Part of the surface of this bacteriocin immunity protein from Lacticaseibacillus posed a problem of mixed chemistry. Greasy side chains, including a loop tryptophan, lay among amides and hydroxyls, so a partner had to cover the former without depriving the latter of hydrogen bonds.

Target sequence: MVAIMVSKDEVVQAMERLNTALAESHPNSDTARYVRQTLKNLTNSDGVAFTGTLQTFFNMAPSIKVSDNFAFSETEKALWDKVFSFKQLGSNLWGASL

Starting binder, a 90-residue minibinder: GEEESEEDEELREELKRIFRNFVRGQRESNRIYERFFENKPDSPLRAEALAQYQEDQIEYRENVLGYFKNFEGMDEEEAEEAAEELIAEN

Computed backbone of the complex, before any changes:
Amino acid sequence: MVAIMVSKDEVVQAMERLNTALAESHPNSDTARYVRQTLKNLTNSDGVAFTGTLQTFFNMAPSIKVSDNFAFSETEKALWDKVFSFKQLGSNLWGASL
Amino acid sequence: GEEESEEDEELREELKRIFRNFVRGQRESNRIYERFFENKPDSPLRAEALAQYQEDQIEYRENVLGYFKNFEGMDEEEAEEAAEELIAEN
Repeated sequence: MVAIMVSKDEVVQAMERLNTALAESHPNSDTARYVRQTLKNLTNSDGVAFTGTLQTFFNMAPSIKVSDNFAFSETEKALWDKVFSFKQLGSNLWGASL
Repeated sequence: GEEESEEDEELREELKRIFRNFVRGQRESNRIYERFFENKPDSPLRAEALAQYQEDQIEYRENVLGYFKNFEGMDEEEAEEAAEELIAEN
């Protein structure tokens, strides 16, 4: 329980930092908009809805970033990589019992 | 009987809804990649996008297969066929 709660808070904090950075540097990008929307959804959800929102973000965010066709700064890249580091910690909802 | 509660049924329906949303997201992601590839010449940036796309497709198949095997309870052959069909529906 405690480890799960810390992991959730860590995910939200990482997304918050990425959101702040992108809102400053690329406020009109689809990437910034999607990060902002994901942060809102994560903050307002728990349980399987939280995990599902996070899985959808990992699924869609790379293609959205590709289509925006800009290069991350060193800071933005570090924040992005931090968010994506949680990909290995998240259970696949449909494979949790694998 | 009491094999399933109303809470278990609600959770199961929510998981189905989340899975449908995941598939919809991946289909949209695939369209985004496809438009990018159609409109961009060969470049290091395009090569990076292609590698990311290929990784995403592997993960997409794994998630869909897991859904059919572990959530829907299909055997391996049934799950492979269902996954193949769902992925091809783009």

All structures and binding outcomes here came from prediction, and none was measured. The binder engaged the site with two helices. Every substitution was made in the binder, on the current lead, which at first was the starting design.

## Step 1: Positions 67 and 71

The substitutions p.Tyr67Glu and p.Phe71Leu altered the second helix, where Tyr67 had rested against target Trp94 and Phe71 had grazed it. As a result, much predicted affinity was lost. No reliable pose emerged, and the pair was dropped. Removing two rings and placing a charge beside the indole probably spoiled its nonpolar surroundings.

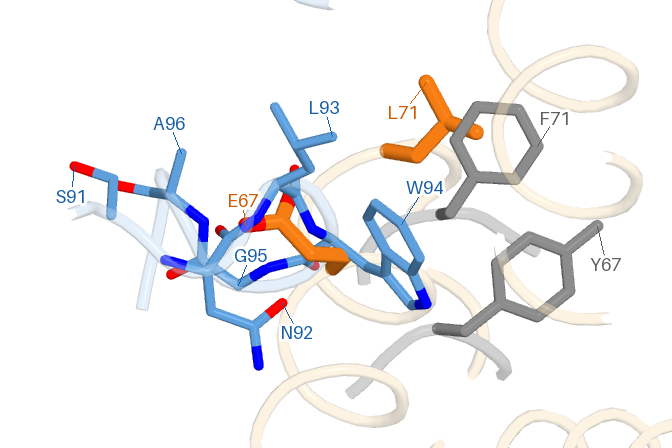
The p.Tyr67Glu and p.Phe71Leu variant is overlaid on the earlier pose near target Trp94, with old side chains gray, new ones orange and target residues blue. Throughout, dashed lines are the polar contacts of just the one model drawn; only those that persist from model to model count as bonds in the text.

## Step 2: Positions 29 and 52

With p.Ser29Tyr and p.Gln52Trp, rings replaced a hydrogen-bond partner of target Ser63 and a contact with target Pro62. The modelled outcome for engagement was a loss, and the lead stood. Tyr29 covered target Met60, Ser63 and Ile64, while Trp52 reached target Pro62, Lys65, Val66 and Trp80. The broader coverage apparently failed to repay the missing hydrogen bond and lost contacts with target Met60 and Leu93 elsewhere.

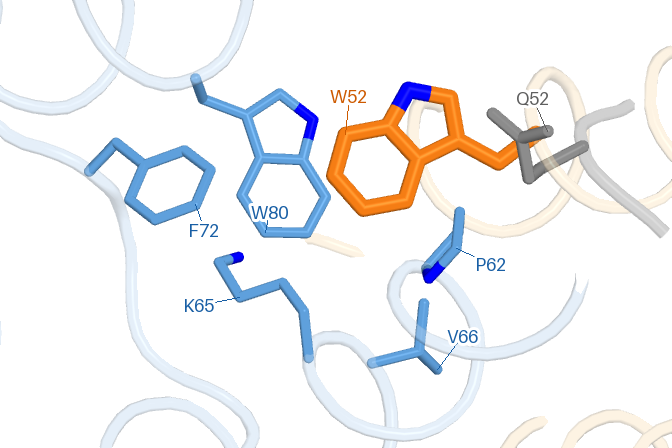
Substitution p.Gln52Trp is shown with target Pro62, Lys65, Val66 and Trp80.

## Step 3: Positions 33 and 40

Next came p.Tyr33Phe and p.Lys40Ile. Tyr33 had lain against target Ser63, and Lys40 had brushed target Asn69. The predicted effect was much weaker binding, with no dependable pose, so neither was kept. Both removed polar groups near polar target residues, although their shares of the loss could not be separated.

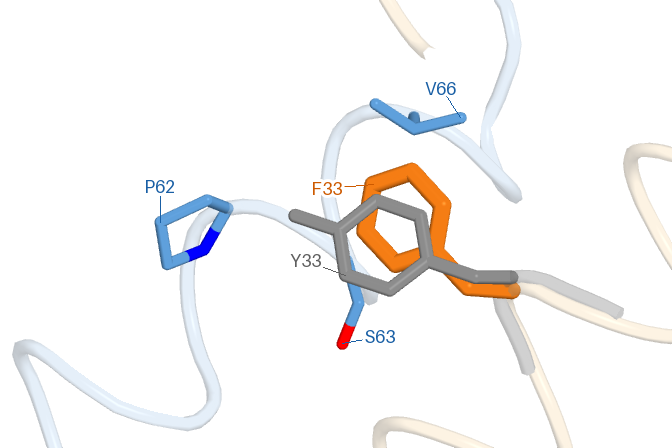
The p.Tyr33Phe variant is overlaid on the earlier pose near target Pro62, Ser63 and Val66.

## Step 4: Positions 26 and 33

The pair p.Gln26Asn and p.Tyr33Asp shortened side chains that had touched target Asn59 and Ser63, respectively. Computed affinity fell sharply, and the pair was discarded. The complex could not be modelled with confidence, perhaps because the shorter residues no longer reached the target.

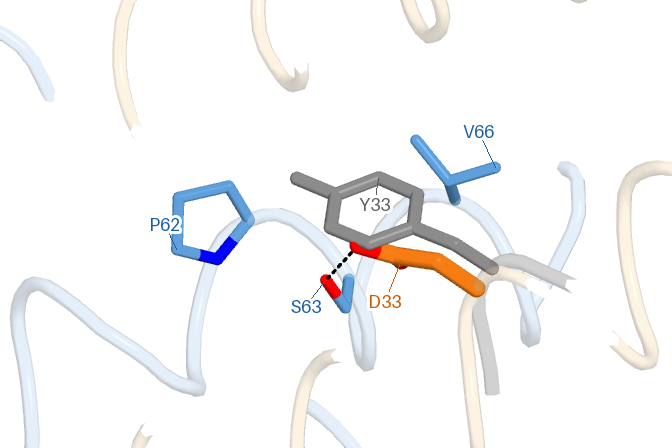
Substitution p.Tyr33Asp is shown with target Pro62, Ser63 and Val66.

## Step 5: Positions 14 and 49

Glu14 had contacted target Val48, and Ala49 target Val66, before p.Glu14Lys and p.Ala49Gly. The predicted outcome was a heavy loss, without a credible pose, and the lead was retained. Glycine removed a contacting methyl and may have loosened the helix; the charge reversal could also have contributed.

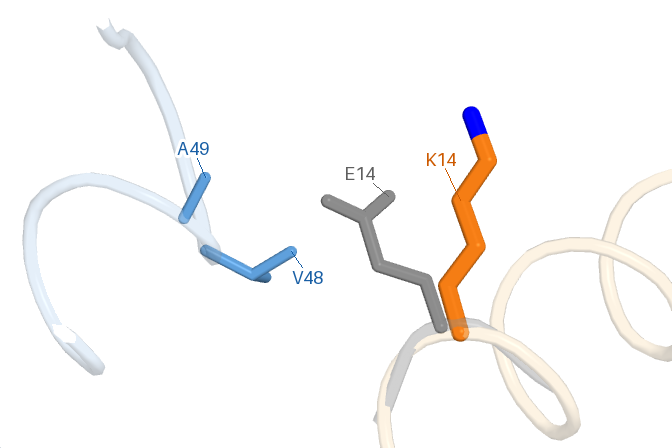
The p.Glu14Lys variant is overlaid on the earlier pose near target Val48 and Ala49.

## Step 6: Positions 22, 29 and 36

This step combined p.Phe22Leu, p.Ser29Ile and p.Phe36Ile. Phe22 had touched target Asn59 and Trp94, with a backbone hydrogen bond to Asn59; Ser29 had bonded to target Ser63; Phe36 had covered target Val66. Binding was expected to weaken, and all three were rejected. Ile29 lay against target Asn59, Met60 and Ser63, but Leu22 and Ile36 only skimmed the surface. New contacts, including Leu15 with target Trp94, evidently did not offset thinner packing and lost hydrogen bonds.

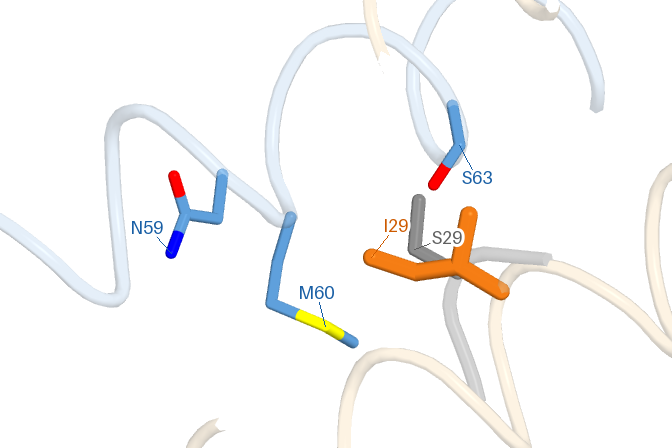
Substitution p.Ser29Ile is shown with target Asn59, Met60 and Ser63.

## Step 7: Positions 19 and 33

The substitutions p.Phe19Tyr and p.Tyr33Thr affected contacts with target Trp94 and Ser63, respectively. As a result, predicted affinity dropped steeply, and neither was adopted. No trustworthy pose remained. A third replacement of Tyr33 had now accompanied this result, suggesting that both ring and hydroxyl mattered, though none was tested alone.

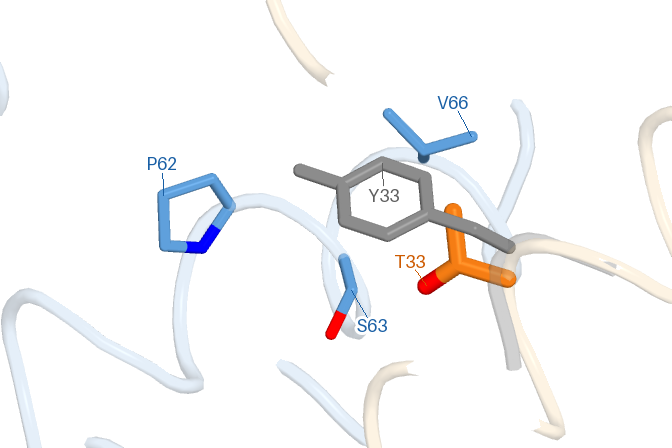
The p.Tyr33Thr variant is overlaid on the earlier pose near target Pro62, Ser63 and Val66.

## Step 8: Positions 36 and 40

With p.Phe36Met and p.Lys40Arg, the ring on target Val66 and the lysine grazing target Asn69 were exchanged. The modelled outcome was essentially no change, so the lead stayed. Met36 made only slight contact with Val66, while Arg40 hydrogen-bonded to the backbone of target Ser67. A polar gain may have balanced a packing loss.

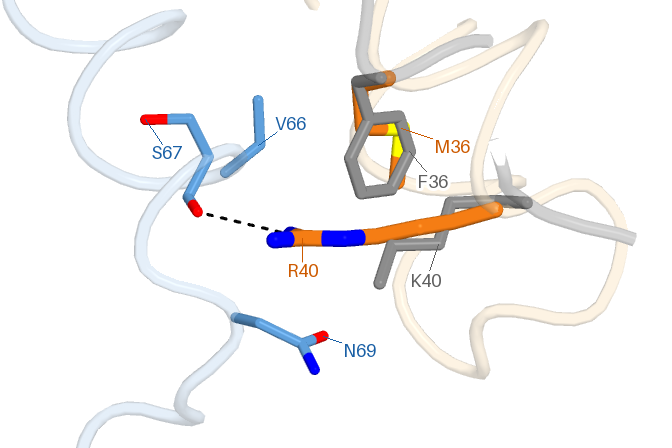
Substitutions p.Phe36Met and p.Lys40Arg are shown with target Val66, Ser67 and Asn69.

## Step 9: Positions 11 and 40

Here p.Lys40Arg, beside target Asn69, was paired with p.Leu11Phe, where leucine had met target Val48. The predicted effect was stronger binding, and this variant became the current lead. Phe11 kept the Val48 contact, and Arg40 settled against Asn69. Binder Ser43 also hydrogen-bonded to Asn69, and binder Leu45 reached target Asn69 and Phe70. Closer engagement of that loop plausibly helped, but neither substitution could be credited alone.

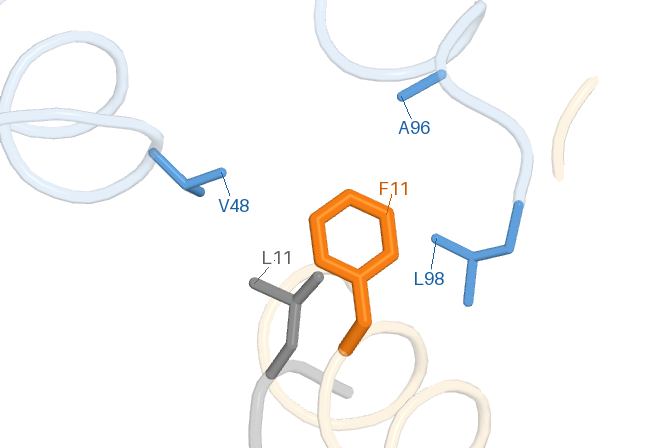
Substitution p.Leu11Phe is shown with target Val48, Ala96 and Leu98.

## Step 10: Positions 11 and 22

Before p.Phe11Tyr and p.Phe22Asp, Phe11 had touched target Val48, and Phe22 target Gln55 and Asn59, bonding to the latter through the backbone. Predicted affinity was neither appreciably gained nor lost, and the lead was unchanged. Tyr11 preserved its contact, while Asp22 hydrogen-bonded to target Gln55 and Thr56. On this polar patch, hydrogen bonds seemed able to stand in for a ring.

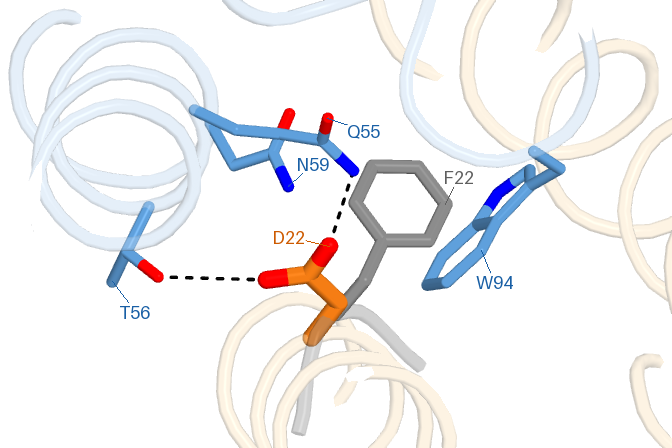
Substitution p.Phe22Asp is shown with target Gln55, Thr56, Asn59 and Trp94.

## Step 11: Positions 36, 63 and 67

The next set was p.Phe36Met, p.Asn63Tyr and p.Tyr67Met. Phe36 had contacted target Val66 and Asn69, while Asn63 and Tyr67 had flanked target Trp94. The computed outcome was a large loss, and the set was abandoned. Met36 merely brushed Val66, and binder Leu45 left target Phe70. Yet Tyr63 and Met67 both touched Trp94, and Tyr63 added a hydrogen bond to target Gln55, so the contacts explained the size of the loss poorly.

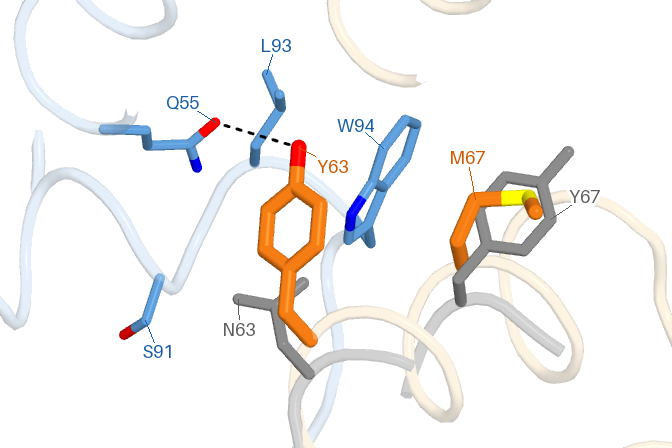
Substitutions p.Asn63Tyr and p.Tyr67Met are shown with target Gln55, Leu93 and Trp94.

## Step 12: Positions 63 and 67

The same two neighbours of target Trp94 underwent p.Asn63His and p.Tyr67Phe. Binding was predicted to strengthen, and both entered the current lead. His63 lay against target Ala96 and Leu98, and Phe67 stayed on Trp94. Wider coverage of the greasy loop, or shedding a hydroxyl beside it, may have been responsible.

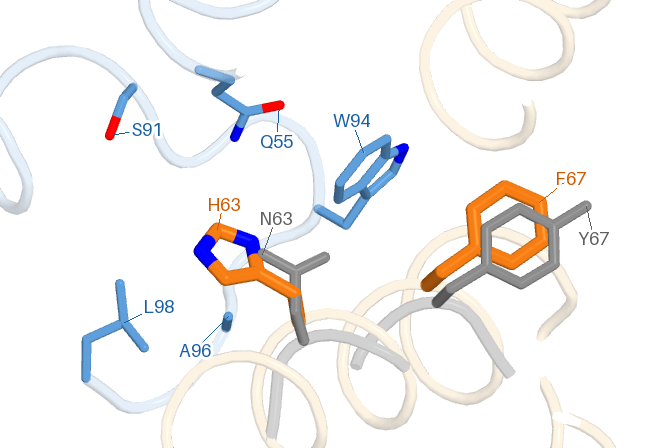
Substitutions p.Asn63His and p.Tyr67Phe are shown with target Trp94, Ala96 and Leu98.

## Step 13: Positions 22 and 67

With p.Phe22Thr and p.Phe67Ile, two rings on target Trp94 were replaced; Phe22 had also touched and bonded to target Asn59. As a result, much modelled affinity was lost, and neither was kept. Ile67 still met Trp94, but Thr22 scarcely reached Asn59. Binder Leu15, Phe19 and Gln26 lost contacts too, suggesting that the first helix sat less snugly.

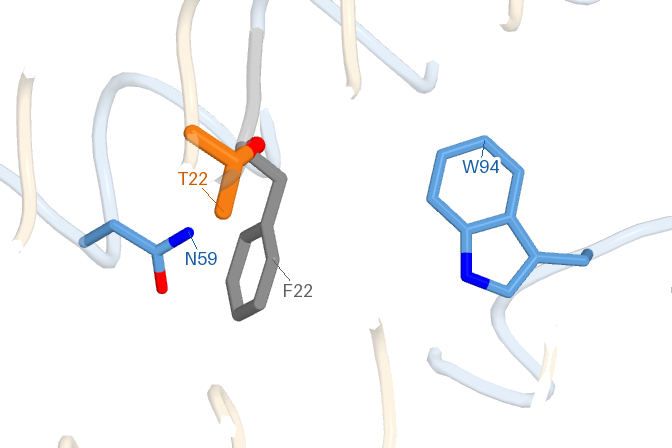
Substitution p.Phe22Thr is shown with target Asn59 and Trp94.

## Step 14: Positions 14 and 29

The pair p.Glu14Lys and p.Ser29Leu changed the residue beside target Val48 and the hydrogen-bond partner of target Ser63. The predicted outcome was a severe loss, with no convincing pose, and the lead held. Lys14 had appeared in such a result before, and larger residues at 29 had accompanied losses, so either could have been at fault.

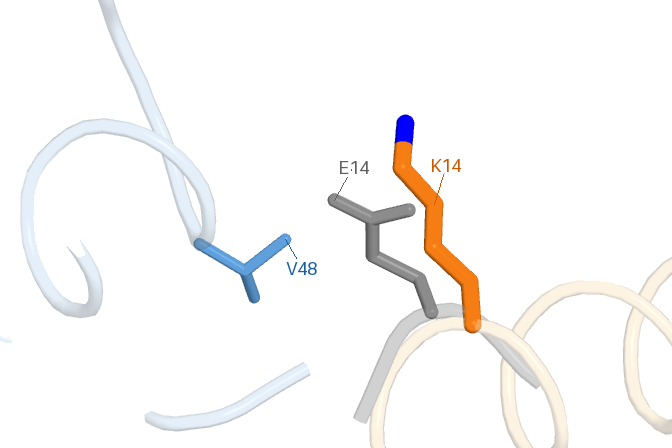
The p.Glu14Lys variant is overlaid on the earlier pose near target Val48.

## Step 15: Positions 25, 46 and 52

This step joined p.Gly25Ser, p.Arg46Ala and p.Gln52Leu. Gly25 had grazed target Asn59 and Met60, Arg46 had made no lasting contact, and Gln52 had touched target Pro62. The computed effect was stronger binding, and the variant became the current lead. Ser25 contacted Met60 and hydrogen-bonded to Asn59, which also gained a bond from binder Gln26 while losing the backbone bond with Phe22. Ala46 remained clear of the target, and Leu52 touched it only lightly. Better pairing of the Asn59 amide was a plausible, though unisolated, cause.

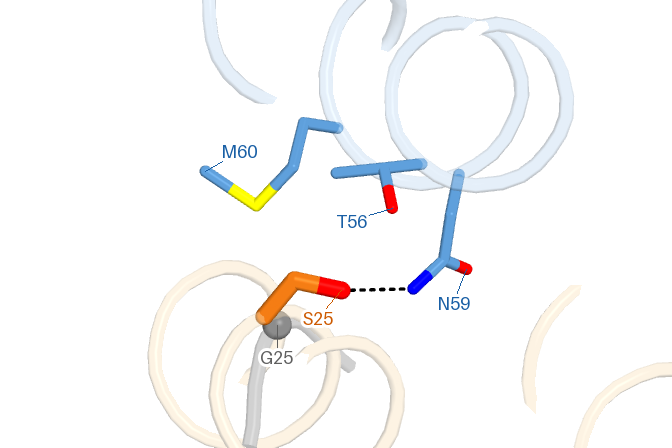
Substitution p.Gly25Ser is shown with target Thr56, Asn59 and Met60.

## Step 16: Positions 28 and 67

Glu28 had rested on target Met60, and Phe67 on target Trp94, before p.Glu28Gln and p.Phe67Leu. Computed affinity was about the same, and the lead stayed. Both contacts survived, and binder His63 now touched Trp94, suggesting that neither the charge at 28 nor the ring at 67 was essential.

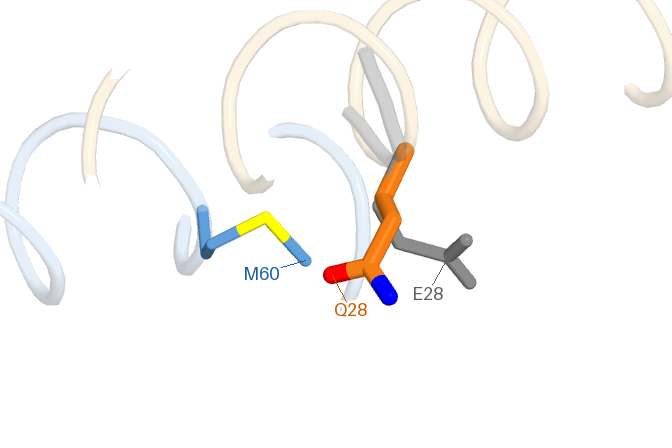
Substitution p.Glu28Gln is shown with target Met60.

## Step 17: Positions 8 and 72

The substitutions p.Asp8Glu and p.Glu72Ala involved residues without persistent target contacts. The predicted outcome was no clear change, and neither was adopted. Both stayed outside the interface, and a new backbone hydrogen bond between binder His63 and target Trp94 brought no evident benefit.

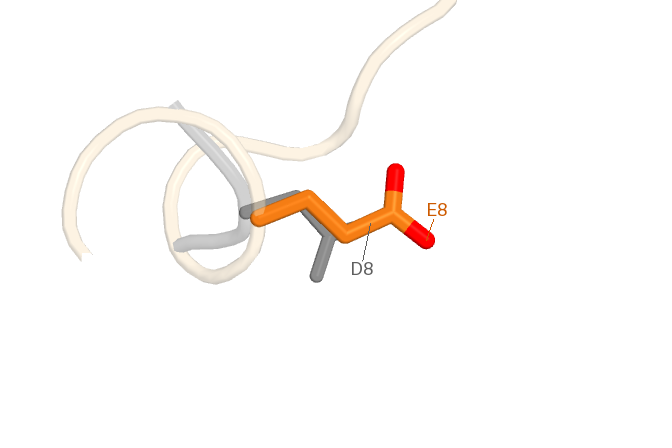
Substitution p.Asp8Glu is shown, with no target residue near enough to draw.

## Step 18: Positions 1, 8 and 90

With p.Gly1Asp, p.Asp8Glu and p.Asn90Asp, three residues lacking stable target contacts were changed. Modelled binding became neither noticeably stronger nor weaker, and the lead stood. The His63 backbone bond recurred, but the added terminal charges probably lay too far from the target to matter.

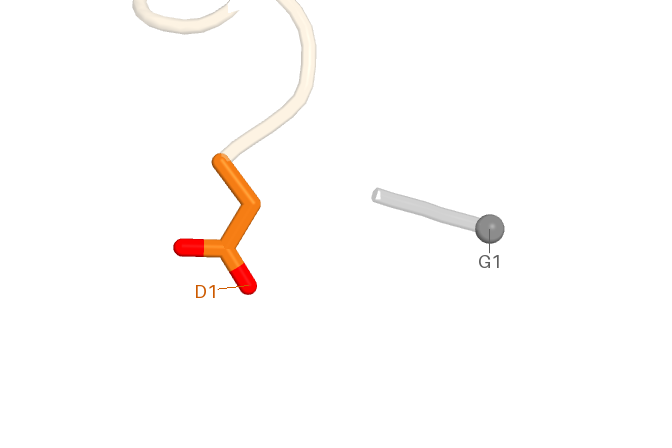
Substitution p.Gly1Asp is shown with the old binder overlaid on the new pose and no target residue nearby.

## The resulting design

The best design came from step 15 and carried p.Leu11Phe, p.Gly25Ser, p.Lys40Arg, p.Arg46Ala, p.Gln52Leu, p.Asn63His and p.Tyr67Phe. It was predicted to bind far better than the start, with a confidently modelled interface, although His63 was no longer among its steady contacts.

Final sequence: GEEESEEDEEFREELKRIFRNFVRSQRESNRIYERFFENRPDSPLAAEALALYQEDQIEYREHVLGFFKNFEGMDEEEAEEAAEELIAEN

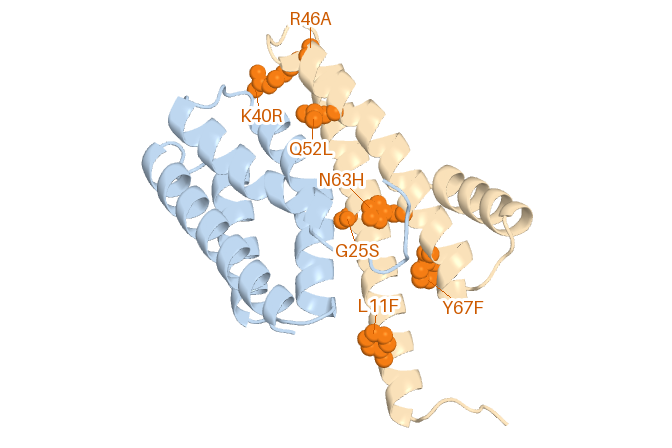
The final complex is shown with the target pale blue, the binder pale orange and side chains differing from the start as orange spheres.

The predictions favored nonpolar cover for target Val48, Leu93 and Trp94, supplied by an aromatic residue at binder position 11, by Leu15, Ile18, Phe19 and Phe71, and by phenylalanine or leucine at 67. Binder Phe36 and Ala49 similarly covered target Val66.

Polar residues were best met in kind: binder Ser25 and Gln26 for target Asn59, Ser29 for target Ser63, and Arg40 and Ser43 for target Asn69. Throughout, the lead kept Glu59 for a salt bridge with target Lys87, and Asn70 for the backbone of the tryptophan loop. Binder position 22 accepted either a ring that packed or an aspartate that hydrogen-bonded.

With the caution that substitutions always came in groups, the predictions argued against replacing binder Tyr33, enlarging Ser29, or placing lysine at 14, leucine or threonine at 22, or glutamate at 67. Additional contacts alone did not ensure a better prediction.